User: The surface this nanobody covers consists of a glycine-rich loop and a neighboring helix that mixes acidic and hydrophobic side chains. It belongs to nucleoid-associated protein Bind_0255 from Beijerinckia indica subsp. indica.

Target: MKDMMGLLKQAQAMQAKVQDMQAALEQITVEGHAGGGLVKITLTVKGQIRSVSIDPSLLKPEEKEIVEDLVALAYENARHQAEQIMEEKMREVTGGMQLPF

Starting nanobody: EVQLLESGGGEVQPGGSLRLSCAASGFTISDYDMSWYRQAPGKQREWVSIILRSGIPIYAESVKGRFTISRDNAKNTLYLQMSSLRAEDTAVYYCARISPKAKRPLLPEAADYWGQGTLVTVKP

Predicted structure:
């Protein structure tokens, strides 16, 4: 009986910590850069786009493919940063145990 | 016959500077996007910098603020001024002409002509 109650309290405490972490994650953003800052993408750690910035000097028809490449690079850079922060935060909450989401 | 010939590589101490040159022949460099790439031992070739036909220079994040790409159209020569060099900058540096038809112009597959490369070694 007391062993079962202790496990249940630990599970409830973990669930509360995960919920608190998920709320905090909505406030954390990362910024991916490409082209020395000519393209910037801001994501939340959960992957929501908050902004895209493209330097006007790149907005020429003949530079379309360059812009597309730089956007892809900035996004990959931001996504990698977001994944690292998510992994660190999950590790802090779970004591090293990974969660499926 | 398009040719690209790099020069200016060598050994430097950390924090040092080098200027790489790429002499072009068989075409006018201002008609093309021109790039520098580098390849460290055991690594894939990576983009360093590109100067567009329009003259706009663009840099990989790892080199922004330390490297400057430029060209001298009268000499038909591309340059890479490298400063504040670090150990991770050690690589063979390649000059490349980017195909006007490339869909992914920053990838190495976009280049239609390459130089032989020039080695830059930053000593510990």
């Amino acid at each position: 009986m007391k062993d079962m109650m202790g496990l249940l309290k630990q599970a409830q405490a973990m669930q509360a910590k995960v919920q608190d972490m998920q709320a905090a994650l909505e406030q954390i953003t990362v910024e991916g850069h490409a082209g020395g800052g000519l393209v910037k993408i801001t994501l939340t750690v959960k992957g929501q786009i908050r902004s895209v910035s493209i330097d006007p000097s790149l907005l020429k028809p003949e530079e379309k493919e360059i812009v597309e490449d730089l956007v892809a690079l900035a996004y990959e850079n931001a996504r990698h940063q977001a994944e690292q922060i998510m992994e660190e935060k999950m590790r802090e909450v779970t004591g090293g145990m990974q969660l499926p989401f | 016959e398009v040719q690209l010939l790099e020069s200016g590589g060598g050994e430097v101490q950390p924090g040092g500077s080098l200027r790489l040159s790429c002499a072009a022949s068989g075409f006018t460099i201002s008609d093309y996007d021109m790039s520098w790439y580098r390849q460290a031992p055991g690594k894939q070739r990576e983009w360093v910098s590109i100067i567009l036909r329009s003259g706009i220079p663009i840099y990989a994040e790892s080199v922004k603020g330390r490297f400057t790409i430029s060209r001298d159209n009268a000499k038909n020569t591309l340059y890479l001024q490298m400063s504040s060099l670090r150990a991770e900058d050690t690589a063979v540096y390649y000059c490349a002409r980017i195909s006007p038809k490339a869909k992914r112009p920053l990838l190495p597959e976009a280049a239609d002509y390459w130089g032989q490369g020039t080695l830059v070694t930053v000593k510990p």

How do the two meet?

Expert: The structures, and every verdict on whether binding rises, falls or holds, are computed rather than measured. Numbering is sequential along each chain, with no antibody scheme.

The binder's CDR2 and adjoining framework lie against the target's Gly35 to Gly37 loop, and CDR2 also reaches target Leu38, Ser57, Glu63, Ile66 and Leu70. CDR3 rests on the target helix at Glu65, Ile66, Asp69 and Leu70. Each mutant is compared with its parent, the best design so far.

User: What happens with L52N and P105S together?

Expert: This mutant ranks lower, so the starting design remains the parent. Binder Leu52 in CDR2 rests against target Glu63 and Ile66, and Pro105 in CDR3 against target Glu65 and Ile66. Two small polar replacements may cover Ile66 poorly, but the mutant has no reliable model, and the two effects cannot be separated.

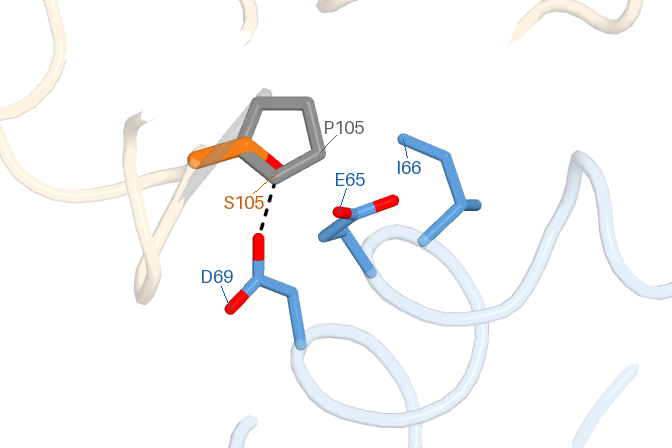
P105S beside target Glu65, Ile66 and Asp69, with the old side chain gray, the new one orange and target residues blue. Throughout, dashed lines are the polar contacts of just the one model drawn; the text follows the consensus of the predictions, so the two can differ.

User: What about D33K in CDR1?

Expert: Predicted binding is improved. Binder Asp33 holds a negative charge near target Glu63, whereas Lys33 forms a salt bridge with that glutamate and also leans on target Ile66. Turning repulsion into attraction is the likely benefit. D33K is carried forward in the new parent.

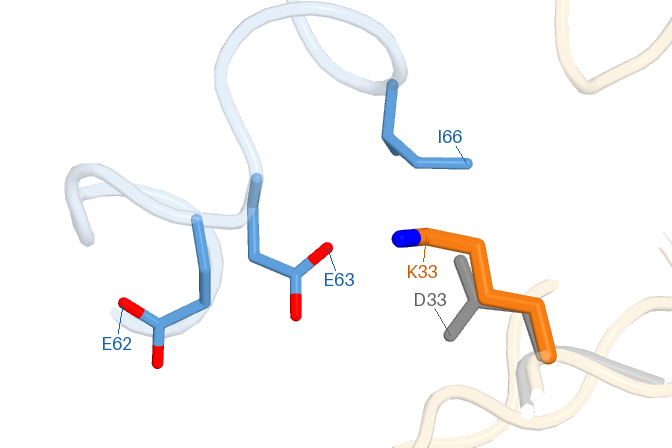
D33K with target Glu62, Glu63 and Ile66.

User: How does I58V with R104Y fare?

Expert: The calculation disfavors it. In CDR2, Val58 keeps isoleucine's contacts with target Gly35, Leu38 and Leu70. In CDR3, Tyr104 still touches target Asp69 but lacks arginine's salt bridge. Target Ile66 gains binder Ile50 and Leu106 as neighbors and loses Lys33. Either the missing charge or the smaller side chain at 58 could be responsible, and neither mutation is kept.

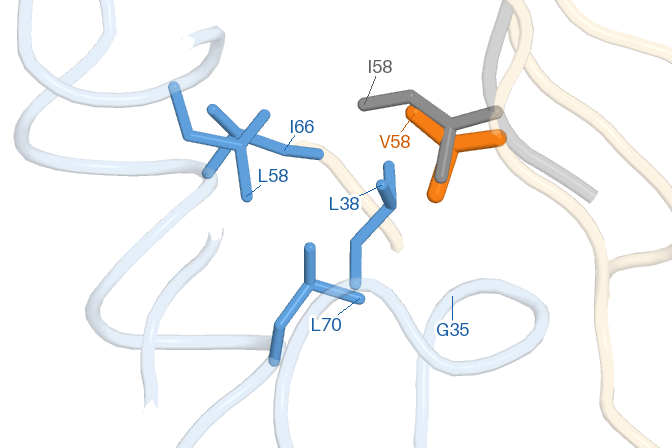
I58V among target Gly35, Leu38, Leu58, Ile66 and Leu70.

User: And P105N alone?

Expert: It ranks far lower. In this parent, Pro105 lies against target Glu65, Ile66 and Asp69, while the asparagine mutant cannot be placed with confidence. Proline offers a compact nonpolar ring and restricts the backbone, so replacing it may cost both fit and loop shape.

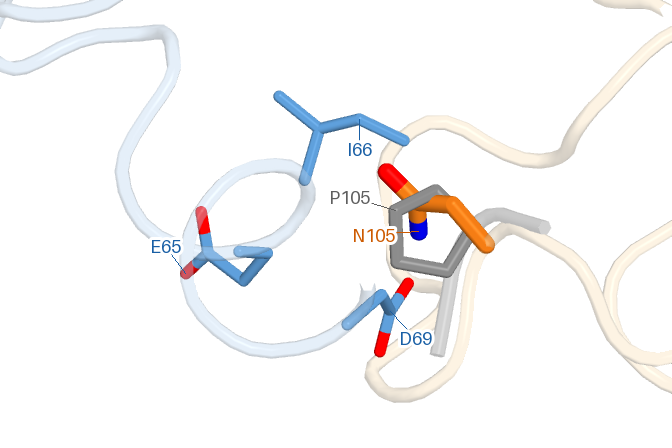
P105N next to target Glu65, Ile66 and Asp69.

User: What does combining K33Y and P105H do?

Expert: It is predicted to impair binding severely. Tyrosine lacks the charge that pairs binder Lys33 with target Glu63, and histidine is bulkier and more polar than the proline lying on the target helix. Both are plausible costs, though there is no dependable structure to show the new contacts.

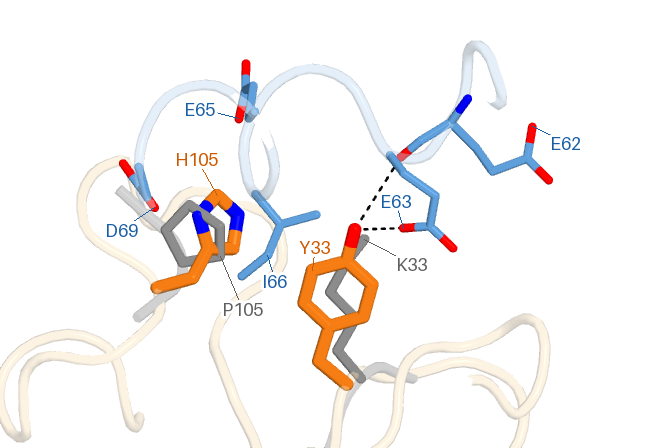
P105H and K33Y with target Glu62, Glu63, Glu65, Ile66 and Asp69.

User: Where does I56V rank?

Expert: About level with the parent, which keeps Ile56. Both side chains at this CDR2 position touch target Ser57, so isoleucine's extra carbon appears to add little.

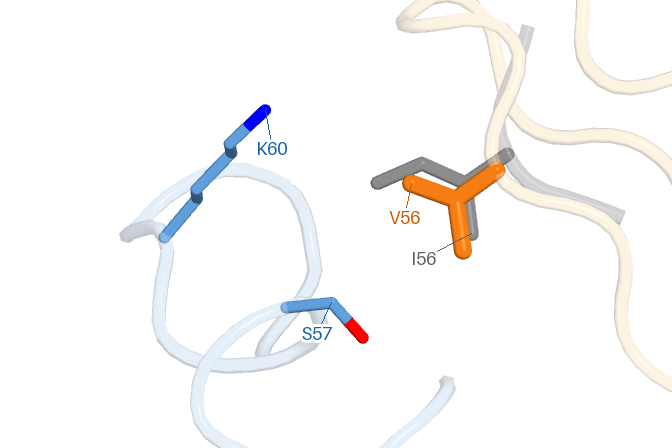
I56V near target Ser57 and Lys60.

User: What about K103A plus R104S in CDR3?

Expert: Predicted binding is reduced. Binder residue 103 only grazes the target as either lysine or alanine. Arg104, however, makes a salt bridge to target Asp69, which Ser104 hardly reaches, and binder Leu106 also loses contact with target Leu70. Removing two positive charges beside an acidic helix probably hurts. The contacts point toward position 104, but the pair does not isolate it.

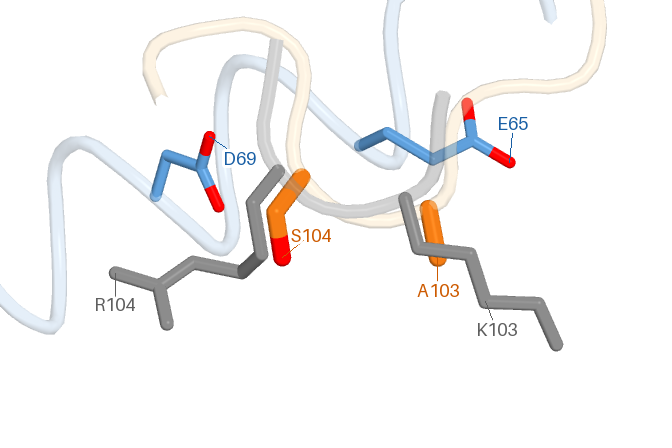
R104S and K103A with target Glu65 and Asp69.

User: How does P105R compare with the parent?

Expert: It ranks lower. Arg105 retains proline's contacts with target Glu65 and Ile66, and adds a salt bridge to Glu65 and a backbone hydrogen bond to Asp69. Meanwhile, binder Arg104 loses its packing against target Asp69, as does binder Leu106 against target Leu70. The new bonds apparently fail to repay a looser fit along the loop.

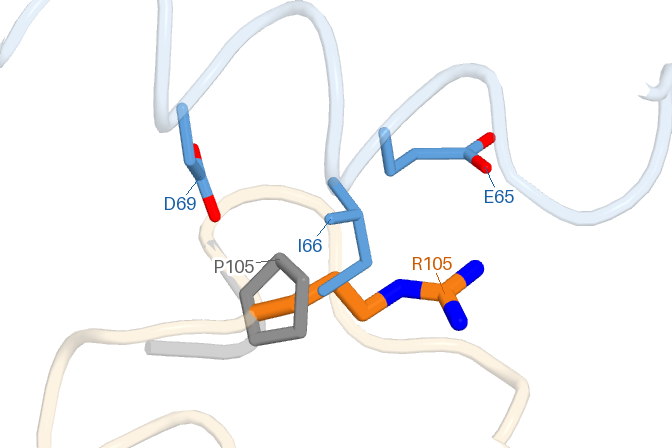
P105R beside target Glu65, Ile66 and Asp69.

User: What is the result for I58F?

Expert: The calculation strongly disfavors it. Binder Ile58 nestles among target Gly35, Leu38 and Leu70. Phenylalanine is also hydrophobic, but its broad, rigid ring may not fit that space. This remains an inference, since no trustworthy arrangement emerges for the mutant.

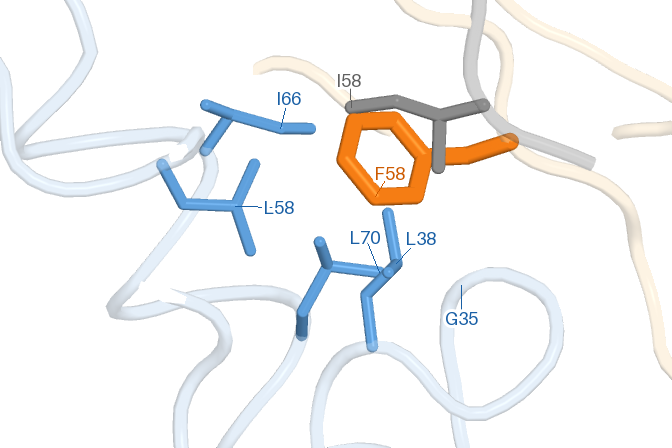
I58F among target Gly35, Leu38, Leu58, Ile66 and Leu70.

User: And L52N by itself?

Expert: Predicted binding is greatly reduced, so this mutation is damaging even with Pro105 intact. Binder Leu52 covers target Glu63 and Ile66, while the position of the asparagine mutant is uncertain. The two side chains are broadly similar in shape, which suggests that leucine's nonpolar surface is what matters.

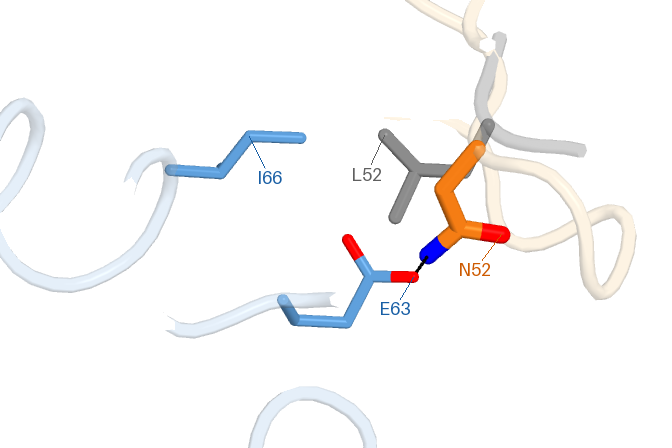
L52N with target Glu63 and Ile66.

User: What does P105A give?

Expert: A mutant that ranks far lower. Ala105 still touches target Ile66 and makes a backbone hydrogen bond to Asp69, but gives up proline's packing against Glu65 and Asp69. As with P105R, binder Arg104 and Leu106 lose their close fit to target Asp69 and Leu70, respectively. Proline therefore seems to help position its neighbors.

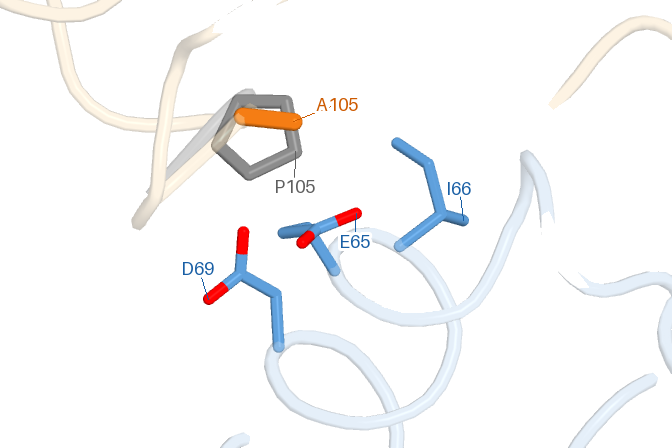
P105A next to target Glu65, Ile66 and Asp69.

User: How about P105Y?

Expert: It is predicted to impair binding sharply, and the parent keeps Pro105. The model cannot say reliably what replaces proline's contacts with the target helix. With small, polar, charged and aromatic replacements all disfavored, the likeliest need is for proline's particular shape and backbone restraint.

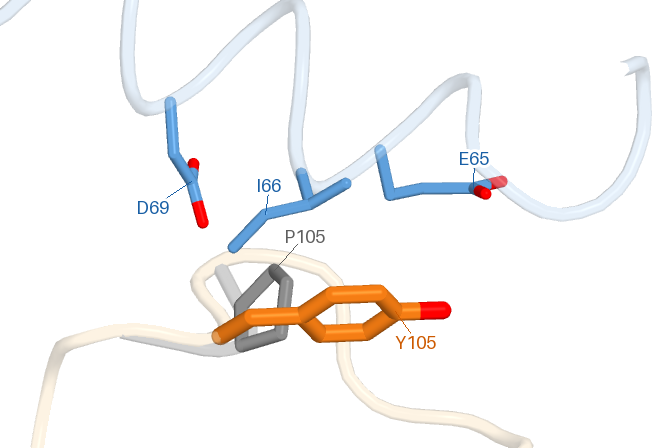
P105Y beside target Glu65, Ile66 and Asp69.

User: What happens with R104H and L107R in CDR3?

Expert: The pair is favored by the calculation, and both mutations join D33K in the parent. Binder His104 stays against target Asp69, with a hydrogen bond in place of arginine's salt bridge. Residue 107 only brushes Asp69, whether leucine or arginine. Arg107 may preserve attraction to the acidic helix as position 104 gives up its charge, but the contacts do not clearly explain the gain, and neither mutation can take sole credit.

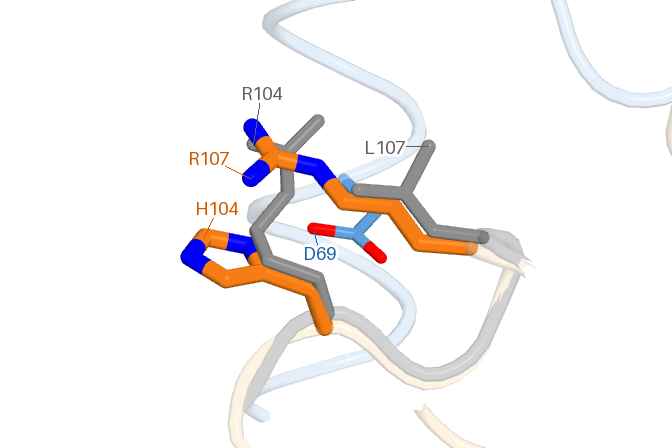
R104H and L107R with target Asp69.

User: How does L52Y fare?

Expert: It ranks far below the parent and yields no convincing complex. Where binder Leu52 fits against target Glu63 and Ile66, tyrosine may be too bulky or too polar at its tip. Taken with L52N, this suggests a need for a nonpolar side chain of moderate size.

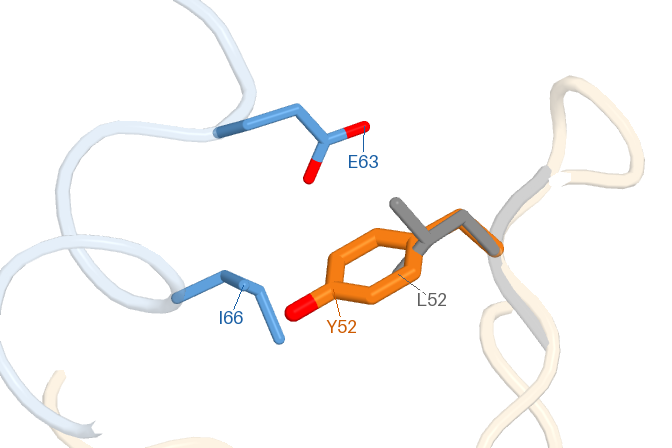
L52Y laid onto the parent's pose, with target Glu63 and Ile66.

User: And I56M?

Expert: It is predicted to improve binding and becomes part of the parent. Met56 touches target Ser57, just as isoleucine does. Elsewhere, binder framework Trp47 gains contact with target Leu73, while binder Lys64 loses a hydrogen bond that the previous parent makes to the backbone of target Gly36. Since valine makes little difference here, methionine's reach and flexibility may let the binder settle differently, though the local contact alone does not explain the result.

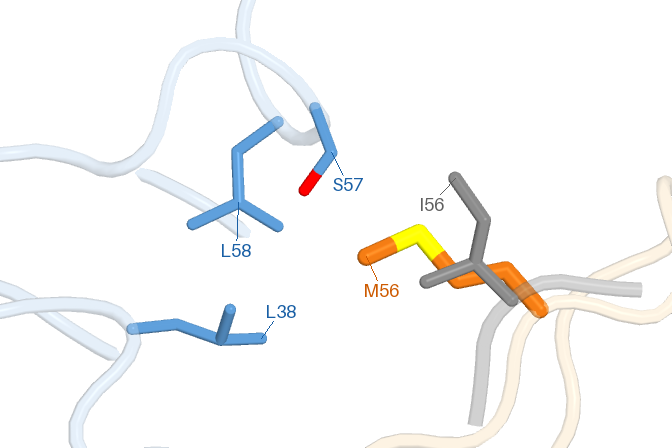
I56M near target Leu38, Ser57 and Leu58.

User: What about L52N paired with I58L?

Expert: Predicted binding is greatly reduced. Binder Asn52 hydrogen-bonds to target Glu63 but loses leucine's packing against Glu63 and Ile66. The binder's new Leu58 leaves target Gly35, Leu38 and Leu70 for target Leu58 and Ile66. Binder Met56 shifts from target Ser57 to Glu63, and the Lys33 salt bridge disappears, although binder Lys64 regains its bond to target Gly36. CDR2 appears to sit differently. L52N is strongly disfavored alone, so the share due to I58L is unknown.

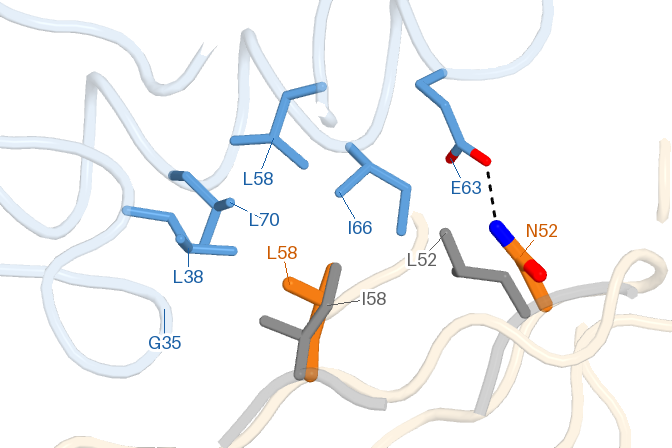
I58L and L52N with target Gly35, Leu38, Leu58, Glu63, Ile66 and Leu70.

User: What does K103N do?

Expert: Predicted binding is essentially unchanged, and the parent keeps Lys103. Lysine and asparagine both merely skim target Glu65 and Asp69, so this CDR3 charge seems to contribute little.

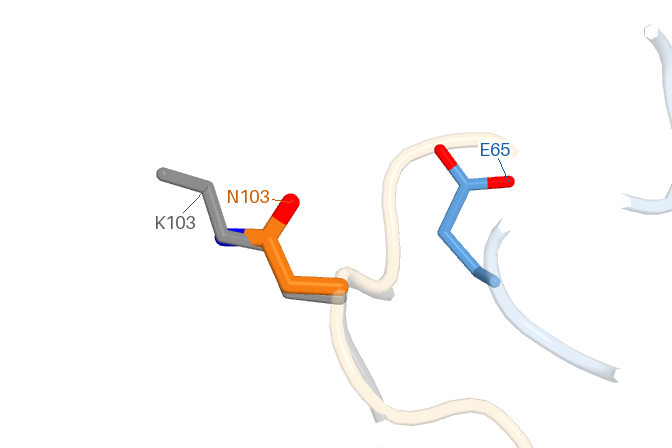
K103N near target Glu65.

User: How does L106D compare?

Expert: It is strongly disfavored by the calculation. Binder Leu106 in CDR3 lies against target Asp69 and Leu70, and its backbone hydrogen-bonds to Asp69. The mutant cannot be positioned reliably, but aspartate would presumably remove nonpolar cover from Leu70 and bring a repelling charge to Asp69.

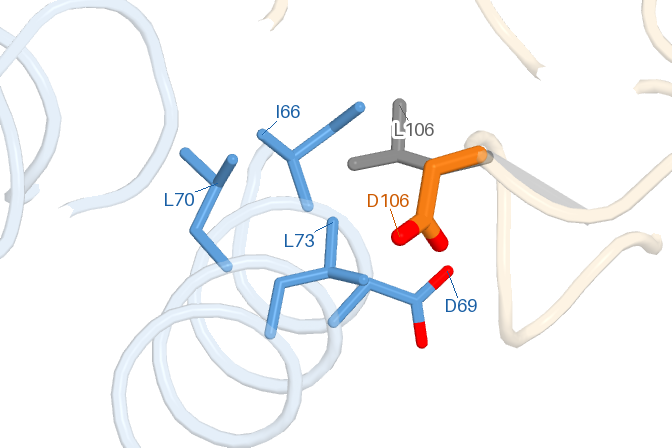
L106D laid onto the parent's pose, with target Ile66, Asp69, Leu70 and Leu73.

User: Which design is best overall?

Expert: The one carrying D33K, I56M, R104H and L107R. It ranks far higher than the start, and its interface is predicted with moderate confidence.

Its sequence is: EVQLLESGGGEVQPGGSLRLSCAASGFTISDYKMSWYRQAPGKQREWVSIILRSGMPIYAESVKGRFTISRDNAKNTLYLQMSSLRAEDTAVYYCARISPKAKHPLRPEAADYWGQGTLVTVKP

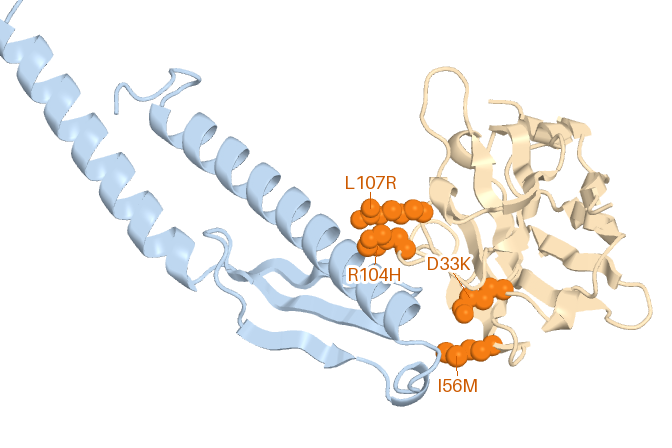
The whole final complex, with the target pale blue, the binder pale orange and the side chains that differ from the start as orange spheres.

User: What does this target want from a binder?

Expert: The predictions favor a closely fitted nonpolar center: binder Leu52 and Pro105 on target Ile66, binder Ile58 among target Gly35, Leu38 and Leu70, and binder Leu106 on Leu70. Binder Tyr59 and Glu61 hydrogen-bond to the backbone of the target's glycine-rich loop, though no mutant tests them.

Around that center, they favor partners for the target's acids: a positive side chain at binder position 33 for Glu63, and a salt bridge or hydrogen bond from position 104 to Asp69, with His104 and Arg107 preferred as a pair. Methionine is favored at binder position 56, while 103 tolerates asparagine.

They argue against negative charge at binder positions 33 and 106, aromatic bulk at 52 and 58, a polar side chain at 52, and replacing Pro105. New hydrogen bonds or salt bridges do not bring a predicted gain in the mutants that also lose their central packing.